The site on this EthD domain-containing protein from Actinomycetota posed a problem of mixed chemistry. Aromatic and aliphatic side chains lay close to acidic ones, so a binder had to cover greasy surface without burying charges unpartnered.

Target: MMMLTCLVRRKPGMSPEEFHRYWRDRHGPFVASTKSGSYVVRYEQHHRALADYPPEDDGGFDGVTVQWFRSRADYEAHVSAPDFAEVWADIERFLDVDRLTYVLTDETAVIVDGDA

Starting minibinder, 82 residues: SAERERLKAKLKRLKPAVKEVKASEGDPKKFAAAMRELKRVLMSPGTELFLSILDIQAENKPEPVGALGDVAIASYERKIAQ

Every structure and effect here came from computational prediction, and none was measured. The starting binder had no reliably predicted placement on the target. Each design was compared with its parent, the best sequence up to that point, and all replacements were in the binder.

## Design 1: Ile53Arg

Ile53Arg put a long, charged side chain into the binder's third helix, where the isoleucine had no assignable contacts. Predicted affinity decreased relative to the parent. The binder still lacked a settled position, so contacts could not explain the drop.

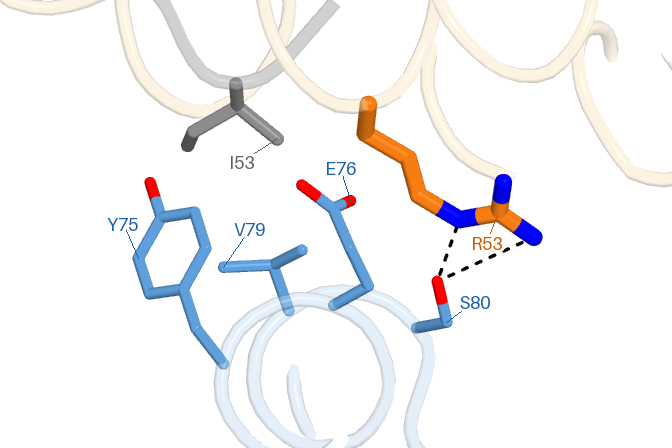
Ile53Arg near target Tyr75, Glu76, Val79 and Ser80, with the old side chain gray, the new one orange and target residues blue. Dashes in these pictures mark polar contacts in a single prediction; the text counts only contacts that most of the models share.

## Design 2: Ile53Gln

Ile53Gln tried a neutral amide in place of the same unplaced isoleucine. The binder was predicted to bind more loosely. Again no dependable complex emerged, though two polar substitutes faring poorly suggested a preference for hydrocarbon here.

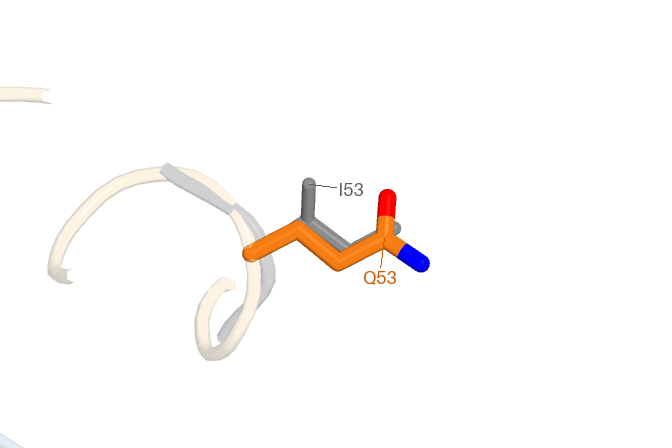
Ile53Gln, with the old binder overlaid on the new pose and no target residue near enough to draw.

## Design 3: Asn60Lys

Asn60Lys changed a residue late in the third helix, likewise without a known partner. It left the modelled hold on the target far tighter. The binder now adopted a defined position, with Lys60 lying against target Glu76 and forming a salt bridge to it. Lysine probably supplied both the reach and the charge that asparagine lacked. This design became the parent.

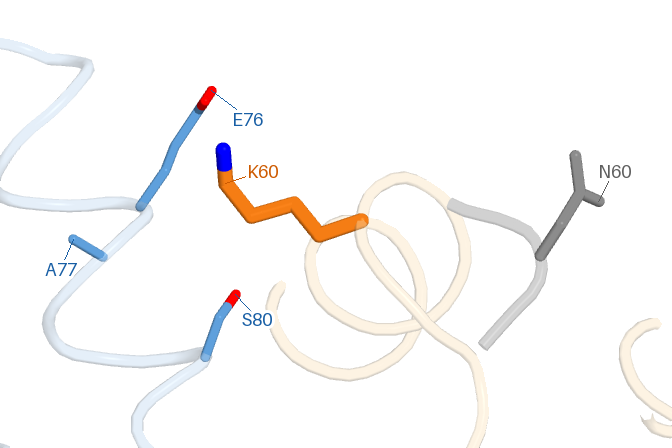
Asn60Lys near target Glu76, Ala77 and Ser80, with the old binder overlaid on the new pose.

## Design 4: Lys61Ala

Lys61Ala trimmed the adjacent loop residue, which made no consistent contact with the target. Predicted affinity was about the same. Alanine found no partner either, suggesting that this lysine contributed little in this parent, and the replacement was not kept.

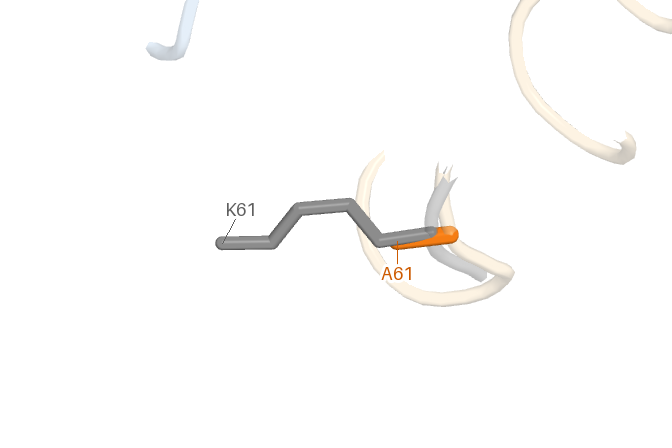
Lys61Ala, with no target residue close enough to show.

## Design 5: Gly46Ala

Gly46Ala added a methyl group to a loop glycine whose backbone hydrogen-bonded to that of target Leu100. The binder was expected to bind more loosely. Ala46 touched target Asp98, but the hydrogen bond was gone. Glycine's small size and conformational freedom may have let the two backbones meet.

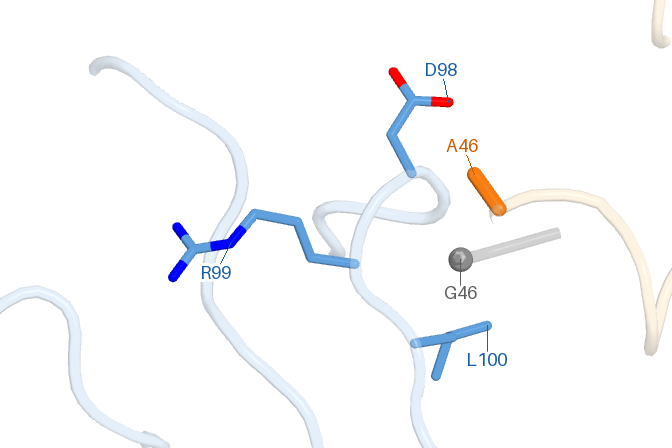
Gly46Ala beside target Asp98, Arg99 and Leu100.

## Design 6: Val71Ile

Val71Ile enlarged a residue in the fourth helix that rested on target Ala85, Trp88 and Ala89. The predicted hold became much looser. Isoleucine touched the same residues, so the contacts did not explain the loss. Perhaps the helices met too closely over those alanines to admit another carbon.

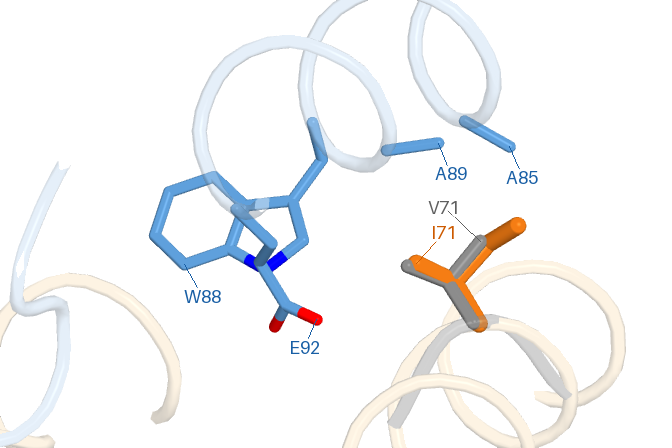
Val71Ile facing target Ala85, Trp88, Ala89 and Glu92.

## Design 7: Ile53Met

Ile53Met revisited a side chain that now sat against target Val79, Phe84 and Trp88. Computed affinity fell sharply. Methionine kept those neighbours, while binder Lys60 lost its packing against target Glu76. Hydrophobicity alone seemed insufficient, and isoleucine's compact, branched shape may have fitted this patch better than a flexible chain.

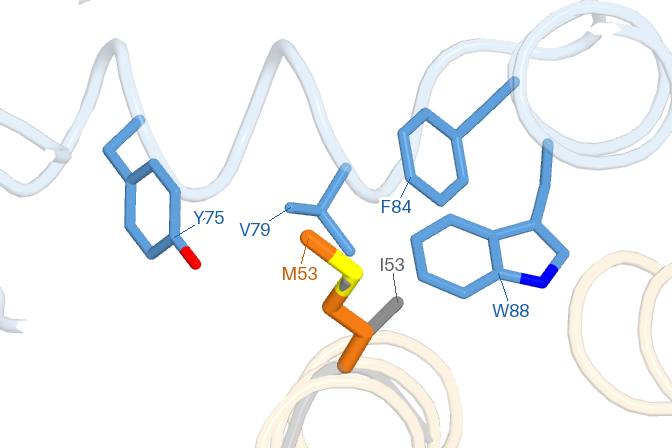
Ile53Met among target Tyr75, Val79, Phe84 and Trp88.

## Design 8: Lys60Val

Lys60Val exchanged the lysine paired with target Glu76 for a short hydrophobic residue. The binder was predicted to bind far more loosely. It could no longer be placed reliably, consistent with the salt bridge serving as an anchor.

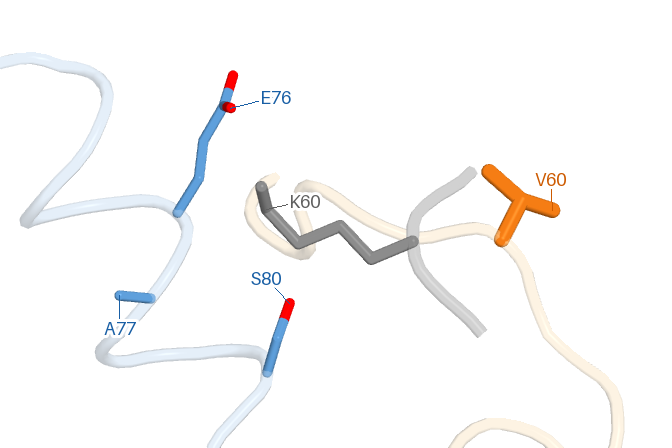
Lys60Val near target Glu76, Ala77 and Ser80, with the variant overlaid on the parent's pose.

## Design 9: Leu49Phe

Leu49Phe introduced a ring early in the third helix, where leucine touched target Tyr102. It left the modelled hold much looser. Phe49 reached target Trp88 as well as Tyr102, but the binder shifted. Its Ser52 gained packing and a hydrogen bond with target Tyr102, while its Ile56 traded target Glu76 and Val79 for Leu104, and its Ile53 left Trp88. Accommodating the ring in this parent apparently cost packing further along the helix.

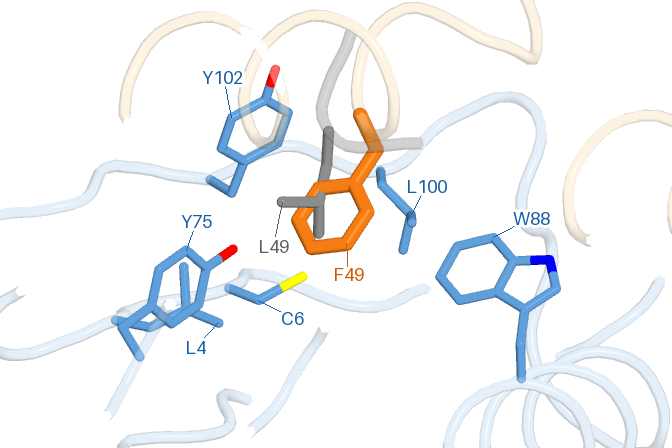
Leu49Phe amid target Leu4, Cys6, Tyr75, Trp88, Leu100 and Tyr102.

## Design 10: Pro64Asn

Pro64Asn replaced a proline at the start of the fourth helix that only grazed target Ser80. Predicted affinity increased. Asn64 hydrogen-bonded to the backbone of that serine, and binder Gln57 and Lys61 settled against it too. Lys60 gave up its packing on target Glu76 but kept the salt bridge. An amide can donate a hydrogen bond where proline cannot, which probably secured this edge. This design became the parent.

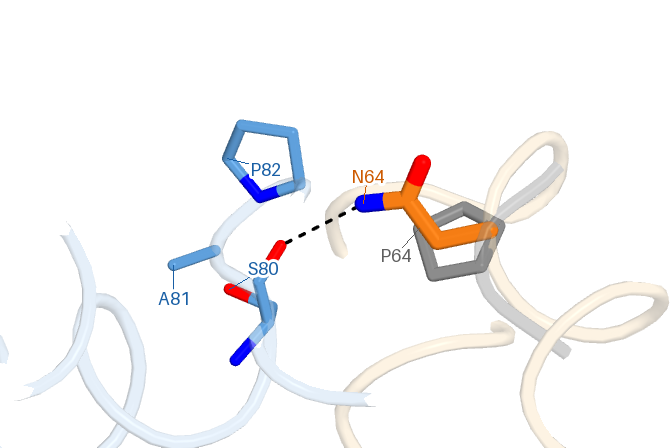
Pro64Asn beside target Ser80, Ala81 and Pro82.

## Design 11: Ser75Arg

Ser75Arg lengthened a fourth-helix residue that hydrogen-bonded to target Glu92. The binder was expected to bind more tightly. Arg75 formed a salt bridge with Glu92 and lay against both it and target Val97, although binder Leu68 lost touch with target Phe84. Complementary charge and a broader contact surface likely outweighed that loss. The arginine was carried forward in the new parent.

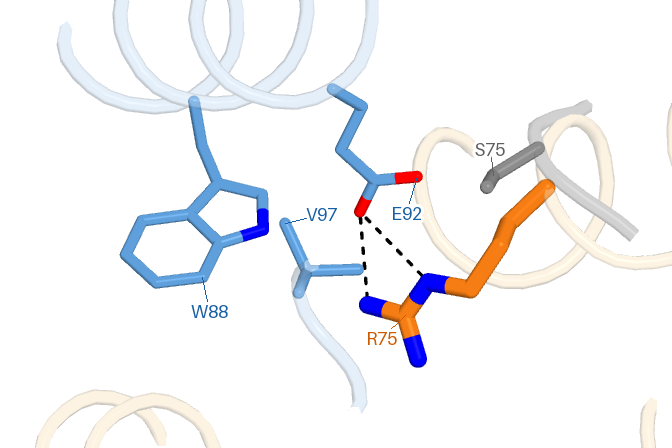
Ser75Arg near target Trp88, Glu92 and Val97.

## Design 12: Lys60Tyr

Lys60Tyr put a large, uncharged side chain where lysine bridged to target Glu76. The predicted hold was far looser. As with valine, no dependable placement remained, even with Asn64 and Arg75 present in the binder. Bulk and a hydroxyl seemed no substitute for a positive charge.

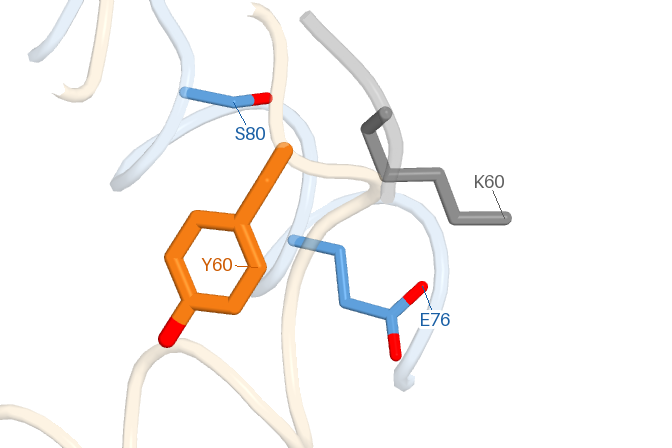
Lys60Tyr near target Glu76 and Ser80, with the variant overlaid on the parent's pose.

## Design 13: Phe50Gly

Phe50Gly removed a third-helix ring that leaned on target Trp88. Modelled affinity dropped steeply. The binder lost its defined position, plausibly because glycine both uncovered the tryptophan and destabilized the helix.

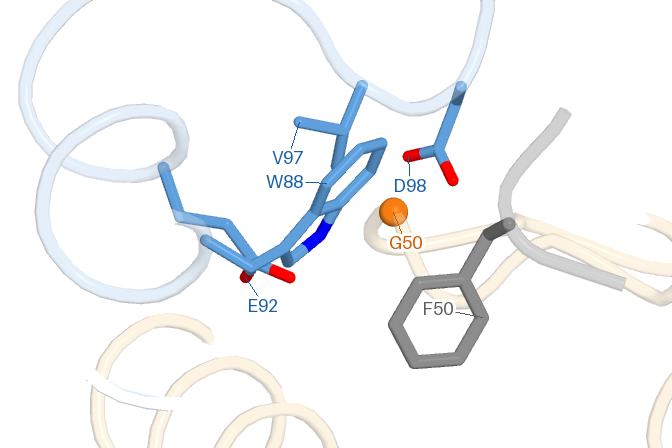
Phe50Gly near target Trp88, Glu92, Val97 and Asp98, with the variant overlaid on the parent's pose.

## Design 14: Leu49Phe

Leu49Phe was tried in the current parent, where leucine touched both target Trp88 and Tyr102. The binder was predicted to bind about as before. Phe49 kept those partners and added target Leu4 and Cys6. Binder Ser52 gained a hydrogen bond to target Tyr102, while Gly46 lost its bond to target Leu100. Gains and losses seemed to cancel, so the ring's cost apparently depended on the rest of the binder. Leucine was retained.

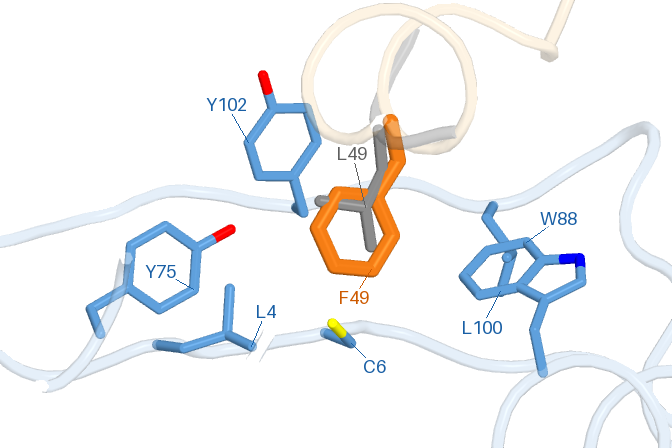
Leu49Phe surrounded by target Leu4, Cys6, Tyr75, Trp88, Leu100 and Tyr102.

## Design 15: Leu68Val

Leu68Val shortened a fourth-helix side chain that contacted target Ala85 and Trp88. It left the computed hold much looser. Valine reached only Ala85, and binder Leu49 and Ile53 also came away from Trp88. Binder Lys60 regained packing on target Glu76 and Asn64 bonded to the backbone of target Ala81, but these apparently could not make up for the exposed tryptophan.

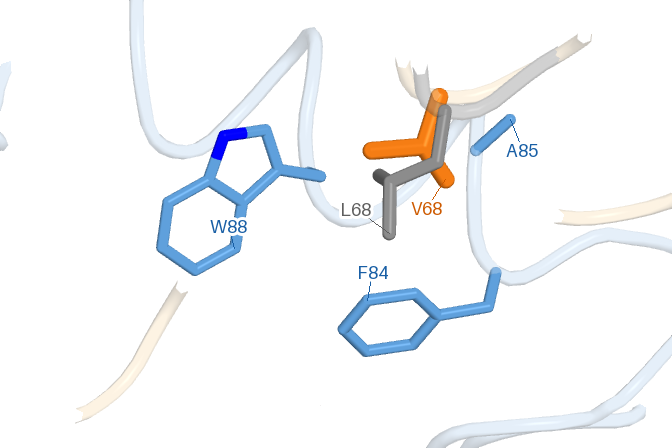
Leu68Val opposite target Phe84, Ala85 and Trp88.

## Design 16: Leu68Asn

Leu68Asn offered a polar side chain in place of the same leucine on target Ala85 and Trp88. Predicted affinity decreased greatly. Asparagine also kept only Ala85, with the same gains at binder Lys60 and Asn64. Both replacements lost Trp88, suggesting that this position needed leucine's nonpolar reach.

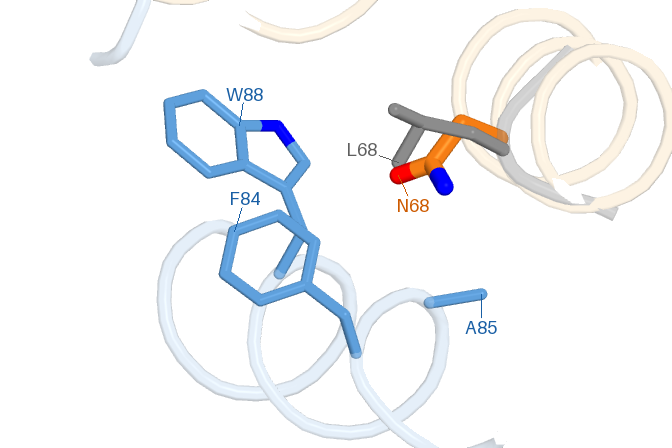
Leu68Asn opposite target Phe84, Ala85 and Trp88.

## What the target wanted

The best design was design 11, carrying Asn60Lys + Pro64Asn + Ser75Arg. It had a confidently modelled interface and was predicted to bind far more tightly than the starting binder.

Final sequence: SAERERLKAKLKRLKPAVKEVKASEGDPKKFAAAMRELKRVLMSPGTELFLSILDIQAEKKPENVGALGDVAIARYERKIAQ

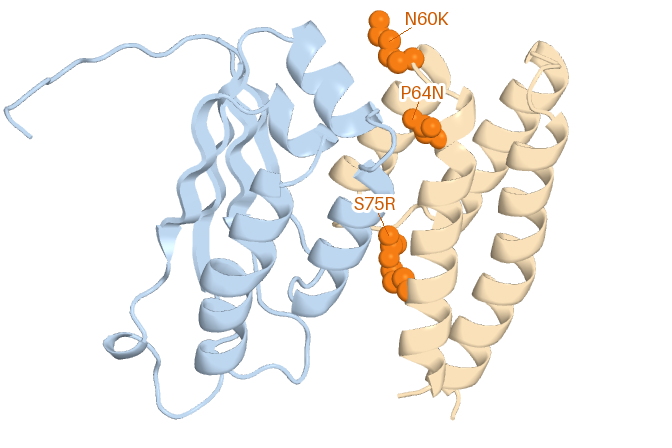
The final complex, with the target pale blue, the binder pale orange and side chains changed from the start as orange spheres.

The predictions favored a closely fitted hydrophobic centre around target Trp88, built from binder Leu49, Phe50, Ile53, Leu68 and Val71, with Ile56 extending it over target Val79. Shape mattered as well as greasiness, since enlarging Val71, shortening Leu68 or exchanging Ile53 for methionine each cost much predicted affinity.

Around that centre, they favored long, positively charged side chains facing the target's acids, above all binder Lys60 at target Glu76, and Arg75 at Glu92. Binder Arg78 and Lys79 also bridged to target Glu92 and Asp98, respectively, though neither was varied. Exposed target backbone was met by binder Gly46 at Leu100, and by the amides of Gln57 and Asn64 at Val79 and Ser80. The changes to avoid, on these predictions, were removing the charge at binder position 60, adding a side chain at 46, and making the packing around the tryptophan thinner, more crowded or more polar.